# Fitting a nanobody to the helices of a DUF6922 protein

How do you grip a surface that is part grease and part hydrogen-bonding groups? This site, on a DUF6922 domain-containing protein from the Parcubacteria group, poses that problem. Its helices display Trp50, Leu84, Leu87 and Ile88, with polar Gln54 and Thr83 alongside and a charged Arg78 in a nearby loop. A binder has to cover the hydrocarbon without leaving polar groups buried and unpaired.

All structures and binding effects here are computed, and would need experiments to confirm them.

The target: MAMSKHLKATPSRKIPKELAPLFWSYRTDDLDIEKDRRVITEQTINYGTWAQWQWLARTYGKKMVRDTLSQTPKTAIRPGALTLASLIFDIQ

The starting nanobody: QVQLQESGGGLVQAGGSLRLSCAASGSIDSDYAMGWYRQAPGKQREFVAISIGENRYYAGSVKGRFTISRDNAKNTVYLQMNSLEPEDTAVYYCNVINFDSQYWGQGTQVTVSA

Predicted complex (target, then binder):
């Protein structure tokens, strides 16, 4: 019998079901809020509603969202979304 | 397409108040942000205030003196400007932002005399 090892992984933080439509090209059960911060931030900023942006801010905090978006090419973010994110998250 | 028309600018003495209005024509999604920027002669356009959903954001130089409000039924945003100072003299521009687009009005002049 036996098994292996494996086993007990620390539970990952999962995306709320309400955000799943933002991640159409991913398996959302595989997304982890801590490990996949860049993808989650980029998709939410590009395609999320204002309520989903508020979730993003509560989840990561303003500084972490700002740092993530600052490392993202500007062309990867829709122009109006970038303008709004710059005001809300203090991006320079 | 969204078209913006500002009104309410004018000449006022320091310490006075003005209320700017900006009416948008066309369809505005509930996710649109509406706000105000200003540009004094020889200076770059600067952010003043913006309304996003239920939240309001202000530039530090106007916080406490200016109040933004919004009437979604009329697609109109307002800027109540109190305790005006000569440094507030500028053309004030209405701004509407969605995720793909940004729209600007033609501007309304605010002049604050000493």
């Amino acid at each position: 019998m036996a098994m292996s090892k494996h086993l007990k992984a620390t539970p990952s933080r999962k995306i709320p079901k309400e955000l799943a439509p933002l991640f159409w090209s991913y398996r959302t059960d595989d997304l982890d809020i801590e490990k996949d911060r860049r993808v989650i931030t980029e998709q939410t900023i590009n395609y999320g509603t204002w309520a989903q942006w508020q979730w993003l801010a509560r989840t990561y905090g303003k500084k972490m969202v700002r740092d993530t978006l600052s490392q993202t090419p500007k062309t990867a973010i829709r122009p109006g979304a970038l303008t709004l994110a710059s005001l809300i998250f203090d991006i320079q | 397409q969204v078209q913006l028309q500002e009104s309410g600018g004018g000449l006022v003495q320091a310490g006075g108040s003005l209320r700017l209005s900006c009416a948008a024509s066309g369809s505005i999604d509930s996710d649109y942000a509406m706000g105000w920027y200003r540009q004094a002669p020889g200076k770059q356009r600067e952010f003043v205030a913006i309304s996003i959903g239920e939240n309001r954001y202000y530039a530090g130089s106007v916080k406490g003196r200016f109040t933004i409000s919004r009437d979604n039924a009329k697609n109109t945003v307002y800027l109540q400007m109190n305790s005006l100072e000569p440094e507030d003299t500028a053309v004030y521009y209405c701004n509407v932002i969605n995720f793909d687009s940004q729209y600007w009005g033609q501007g309304t002049q605010v002049t604050v005399s000493a």

Numbering runs sequentially along each chain, rather than by an antibody scheme. Every mutant is compared with the baseline, the best design up to that point, and every swap is in the binder.

## The contact loops and the hydrophobic face

Q: The binder's Asn55, in CDR2, rests on the target's Trp50. Its Phe99, in CDR3, lies against the target's Arg78 and Ala81 and forms backbone hydrogen bonds with Gly80 and Ala81. Could N55K+F99I give a tighter hold?

A: No, the predicted hold is looser. No reliable bound structure emerges, and neither swap can be singled out.

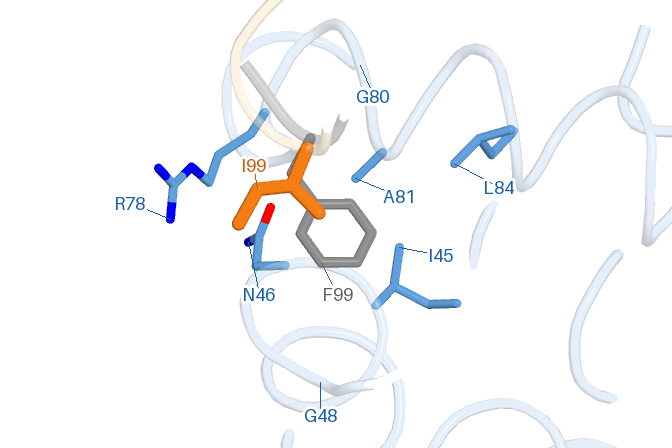
F99I near the target's Arg78, Gly80 and Ala81, with the old side chain gray, the new one orange and target residues blue. Only one of the repeated predictions is pictured each time, with dashes for its possible hydrogen bonds; the description keeps to bonds found in a majority of the models.

Q: Ile52 in CDR2 contacts the target's Trp50 and Ile88. Does I52V compromise binding?

A: No, predicted binding is intact. The shorter valine keeps Trp50 but loses Ile88, and the binder's Ile50 slips off the target's Leu87. Those contacts seem dispensable here, but with no gain, the baseline stays.

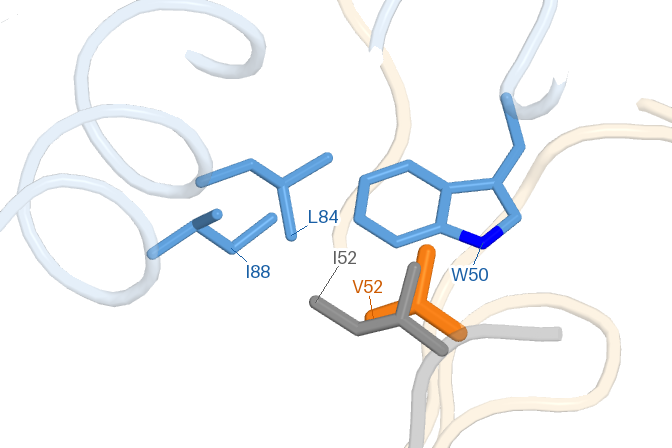
I52V with the target's Trp50, Leu84 and Ile88.

Q: Ile97 in CDR3 sits against the target's Gly80, Thr83 and Leu84. What happens to binding with I97L?

A: It is predicted to fall, and the model cannot settle on a docking. Leucine is equally greasy but branches farther from the backbone, so shape probably matters here.

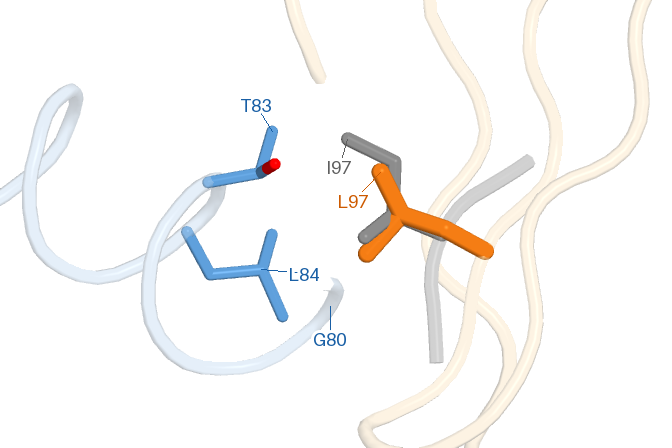
I97L with the target's Gly80, Thr83 and Leu84.

Q: Ala33 in CDR1 touches the target's Leu84. Could A33Y tighten the grip?

A: No, the modelled grip stays similar. Tyrosine meets the same leucine and finds no new partner, so its extra bulk appears tolerated but unrewarded.

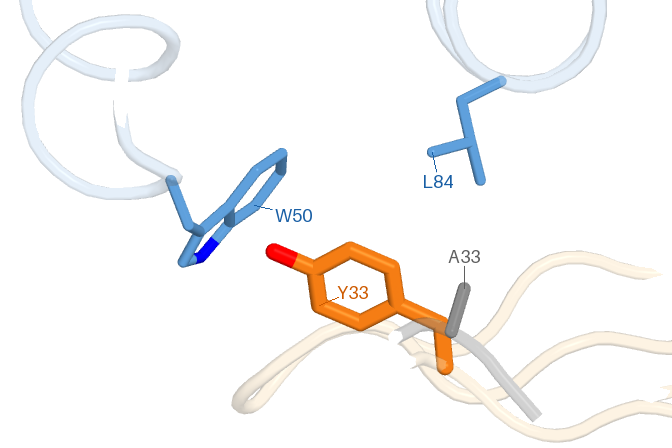
A33Y with the target's Trp50 and Leu84.

## CDR3 along Arg78, Gly80 and Ala81

Q: Phe99 leans on the target's Arg78 and Ala81 while its backbone pairs with Gly80 and Ala81. Does F99V weaken binding?

A: No, computed binding is about the same. Valine preserves all those contacts, which suggests that an aromatic ring is optional.

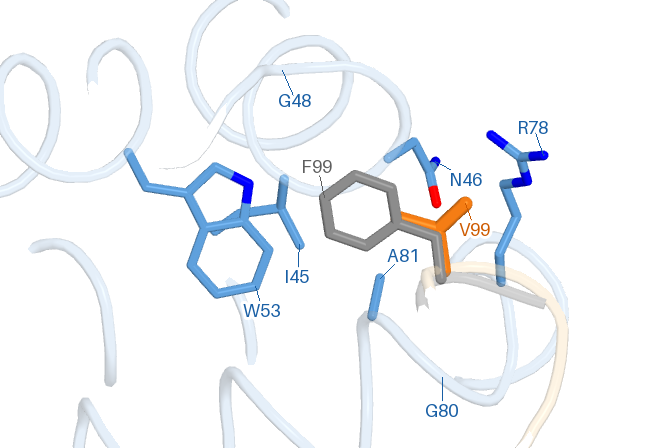
F99V with target residues including Arg78, Gly80 and Ala81.

Q: What happens with F99D, which replaces that same ring beside the target's Arg78 with an acid?

A: Predicted binding goes down, and the binder's placement becomes uncertain. A nearby arginine does not guarantee a salt bridge. More likely, aspartate would have to shed water in a sheltered spot without adequate compensation.

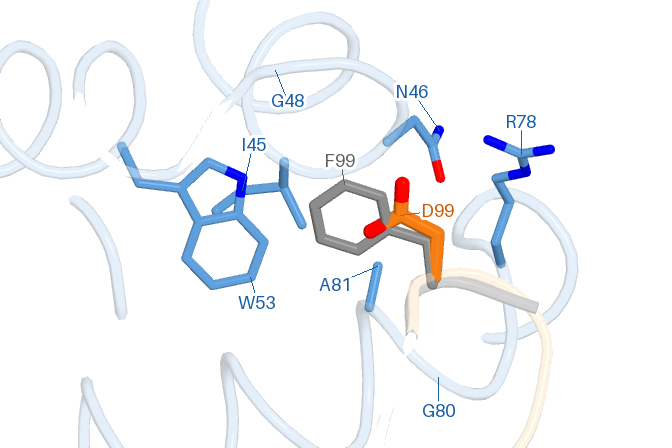
F99D with target residues including Asn46, Gly48 and Arg78.

Q: Could F99W, enlarging the ring that meets the target's Arg78 and Ala81, secure a firmer hold?

A: No, the expected hold is similar. Tryptophan keeps the backbone pairing and Ala81, trades Arg78 for the target's Asn46, and hydrogen-bonds to the backbone of Gly48. The gains and losses may cancel, and Phe99 stays.

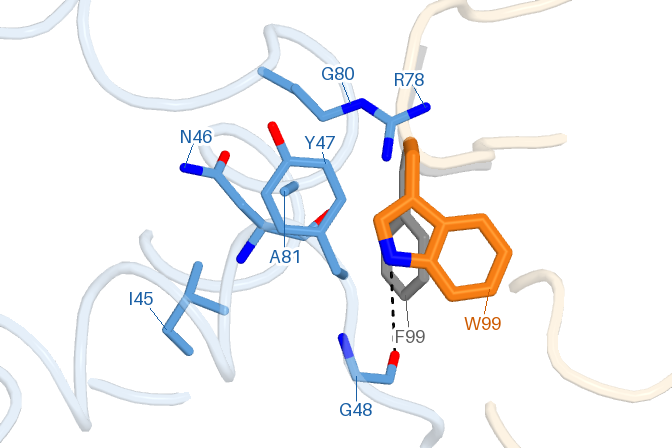
F99W with target residues including Asn46, Gly48 and Ala81.

Q: Ile97 covers the target's Gly80, Thr83 and Leu84, while the binder's Asp100 forms a salt bridge with Arg78. Does I97L+D100E compromise binding?

A: Yes, predicted binding suffers, with no dependable model of the complex. I97L does this alone, so we learn only that glutamate fails to rescue it.

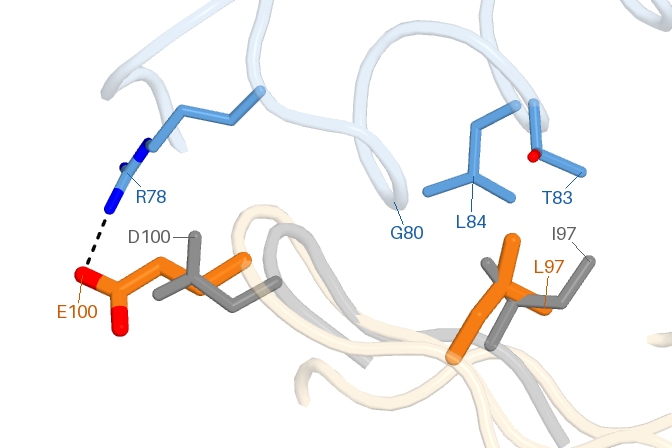
I97L+D100E with the target's Arg78, Gly80, Thr83 and Leu84.

## The Trp50 patch and the CDR3 contacts

Q: Asn55 lies against the target's Trp50 without hydrogen-bonding to it. What happens to binding with N55D?

A: It is predicted to rise, and N55D joins the baseline. Aspartate still rests on Trp50 and now hydrogen-bonds to both it and the target's Gln54. Each offers an NH donor, a natural match for a carboxylate. That apparently outweighs the contacts lost between the binder's Ile50, Ile52 and Ile97 and the target's Leu87, Ile88 and Leu84, respectively.

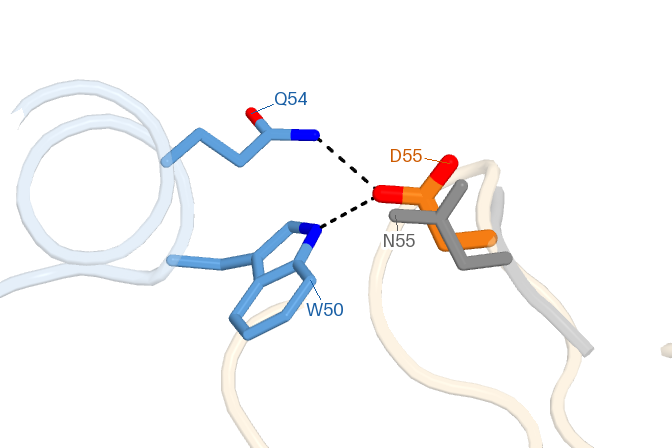
N55D with the target's Trp50 and Gln54.

Q: In this baseline, Phe99 touches the target's Asn46, Tyr47 and Arg78, with its backbone pairing intact. Could F99L give a tighter hold?

A: Yes, the computed hold is tighter, and Leu99 is carried forward. It keeps Tyr47, Arg78 and the backbone bonds, exchanging Asn46 for Ala81, while the binder's Ala33 leaves the target's Leu84. Leucine may fit more easily than a rigid ring, though the contacts alone don't explain the gain.

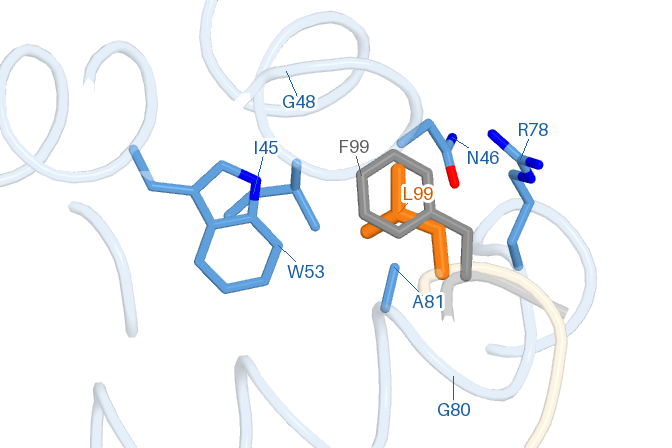
F99L with target residues including Arg78, Gly80 and Ala81.

Q: Asp55 hydrogen-bonds to the target's Trp50 and Gln54, and Gln102 in CDR3 rests on the target's Thr83. Does D55R+Q102S undermine binding?

A: Yes, predicted binding drops sharply, and no convincing docking remains. Arginine cannot accept hydrogen bonds as aspartate does, making it a plausible cause, but the shorter serine could also contribute.

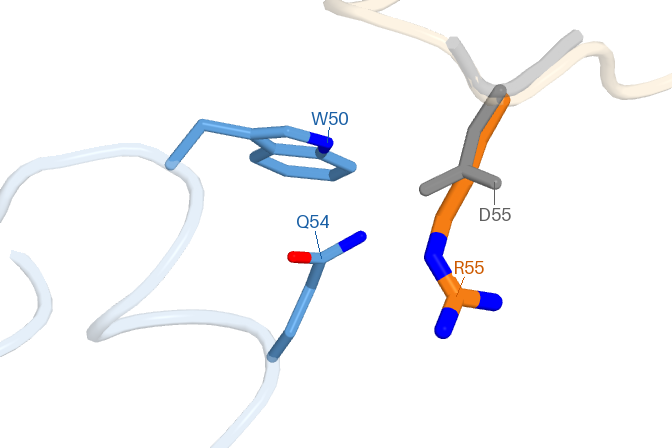
D55R with the target's Trp50 and Gln54.

Q: What happens when Q102H alone replaces the glutamine lying on the target's Thr83?

A: Modelled binding goes down. Histidine keeps the contact and even adds a hydrogen bond to Thr83, so the contacts leave the loss unexplained.

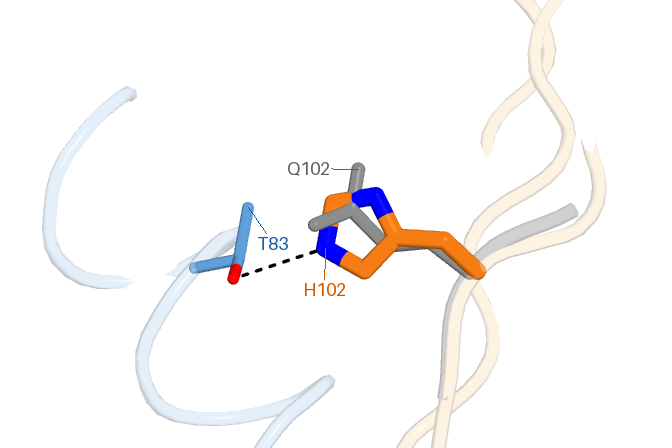
Q102H with the target's Thr83.

Q: Tyr57 in CDR2 spans the target's Trp50 and Ile88, while Leu99 meets Tyr47, Arg78 and Ala81. Could Y57W+L99T strengthen the grip?

A: No, the predicted grip loosens. Trp57 keeps the same partners, and the binder's Ala33 regains Leu84. Thr99 retains the backbone bonds and Arg78 but loses Tyr47 and Ala81. That thinner coverage may be the cost, although the swaps are not separated.

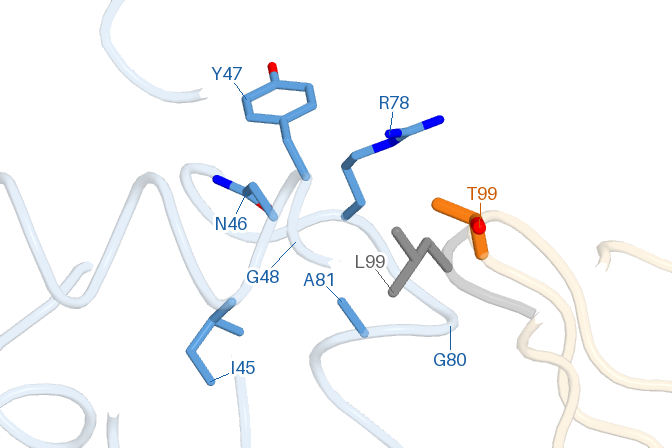
L99T with target residues including Tyr47, Arg78 and Ala81.

Q: Ile50 in CDR2 only grazes the target's Leu84 and Leu87, and Asp100 pairs with the target's Arg78. Does I50E+D100R compromise binding?

A: Yes, severely, in the prediction. Glu50 presses an acid against those leucines, and Arg100 puts a positive charge beside Arg78. The binder's Asp55 also loses Trp50 and Gln54, though Ala33 regains Leu84. Both buried charge and repulsion are likely penalties, in unknown shares.

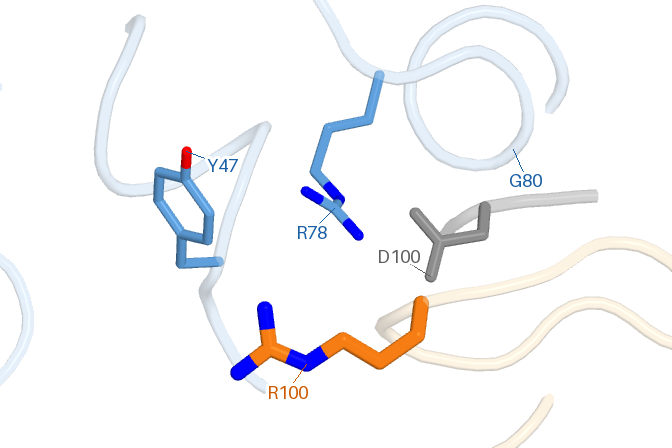
D100R with the target's Tyr47, Arg78 and Gly80.

Q: Again Tyr57 lies on the target's Trp50 and Ile88, and Leu99 on Tyr47, Arg78 and Ala81. What happens to binding with Y57F+L99H?

A: It is expected to rise, and both swaps enter the baseline. Phe57 keeps its partners without the hydroxyl, and the binder's Ala33 returns to Leu84. His99 touches Asn46, Tyr47 and Arg78, preserves the backbone pairing and hydrogen-bonds to the target's Gly48 backbone. A compact polar ring may suit this spot, but Trp99 makes a bond to Gly48 without benefit, and the credit belongs to the pair.

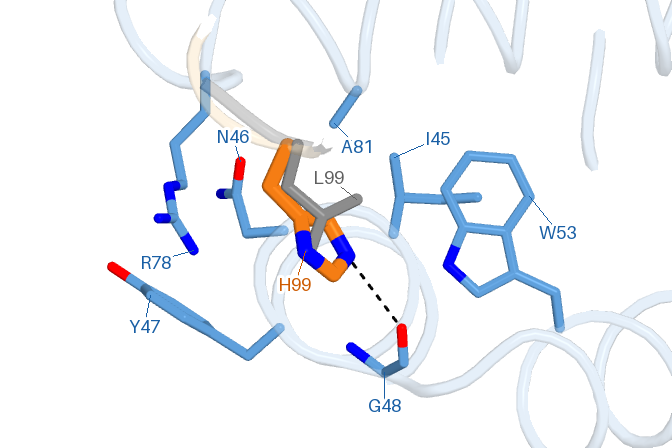
L99H with target residues including Asn46, Tyr47, Gly48 and Arg78.

## The rim of the interface

Q: Asp29 in CDR1 has no lasting contact with the target. Could D29S tighten the hold?

A: No, the computed hold stays similar. Serine finds no steady partner either, so this position probably contributes little. Asp29 remains.

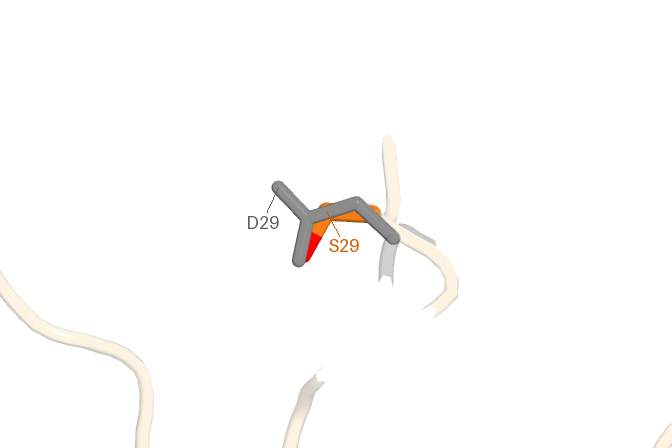
D29S, with no target residue close enough to draw.

Q: Gln102 still rests on the target's Thr83. Does Q102K weaken binding?

A: Yes, predicted binding is weaker. Like histidine, lysine keeps the contact and adds a hydrogen bond to Thr83. The contacts don't explain the drop, but a bond at the rim may be worth little where water competes for it.

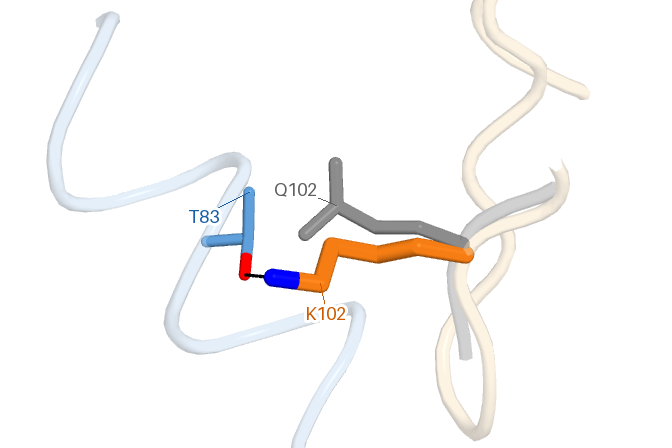
Q102K with the target's Thr83.

Q: Ser101 in CDR3 just brushes the target's Gly80. What happens to binding with S101K?

A: It likely stays put, by prediction. Lysine also hardly reaches Gly80 and probably faces solvent. The binder's Asp100 gains a backbone hydrogen bond to Gly80 without clear benefit, so Ser101 stays.

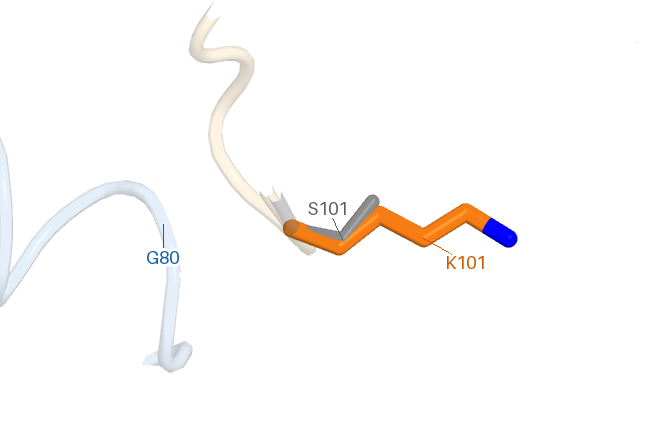
S101K with the target's Gly80.

## What this target wants

The best design carries N55D+Y57F+F99H, with position 99 arriving by way of leucine. It is predicted to bind far better than the starting nanobody, and its modelled interface is moderately confident.

Its sequence: QVQLQESGGGLVQAGGSLRLSCAASGSIDSDYAMGWYRQAPGKQREFVAISIGEDRFYAGSVKGRFTISRDNAKNTVYLQMNSLEPEDTAVYYCNVINHDSQYWGQGTQVTVSA

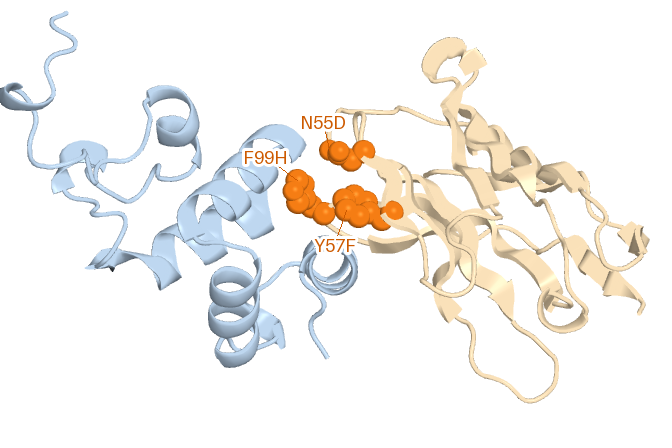
The final complex, with the target pale blue, the binder pale orange and side chains that differ from the start as orange spheres.

In CDR2, the predictions favor aspartate at 55, accepting hydrogen bonds from the target's Trp50 and Gln54. Around it they favor nonpolar cover: phenylalanine at 57 on Trp50 and Ile88, and isoleucine or valine at 52 on Trp50. The binder's Ala33 and framework Phe47 cover the target's Leu84 and Leu87.

In CDR3, they favor keeping the backbone of residue 99 paired with the target's Gly80 and Ala81. That position takes several uncharged side chains, with leucine helping alone and histidine helping alongside Phe57. Its neighbors are best left as isoleucine at 97, aspartate at 100 facing the target's Arg78, and glutamine at 102 on Thr83.

The predictions argue against leucine at 97, aspartate at 99, and histidine or lysine at 102. On weaker evidence from paired swaps, they also discourage positive charge at 55 or 100 and an acid at 50. An added hydrogen bond alone is no promise of better predicted binding.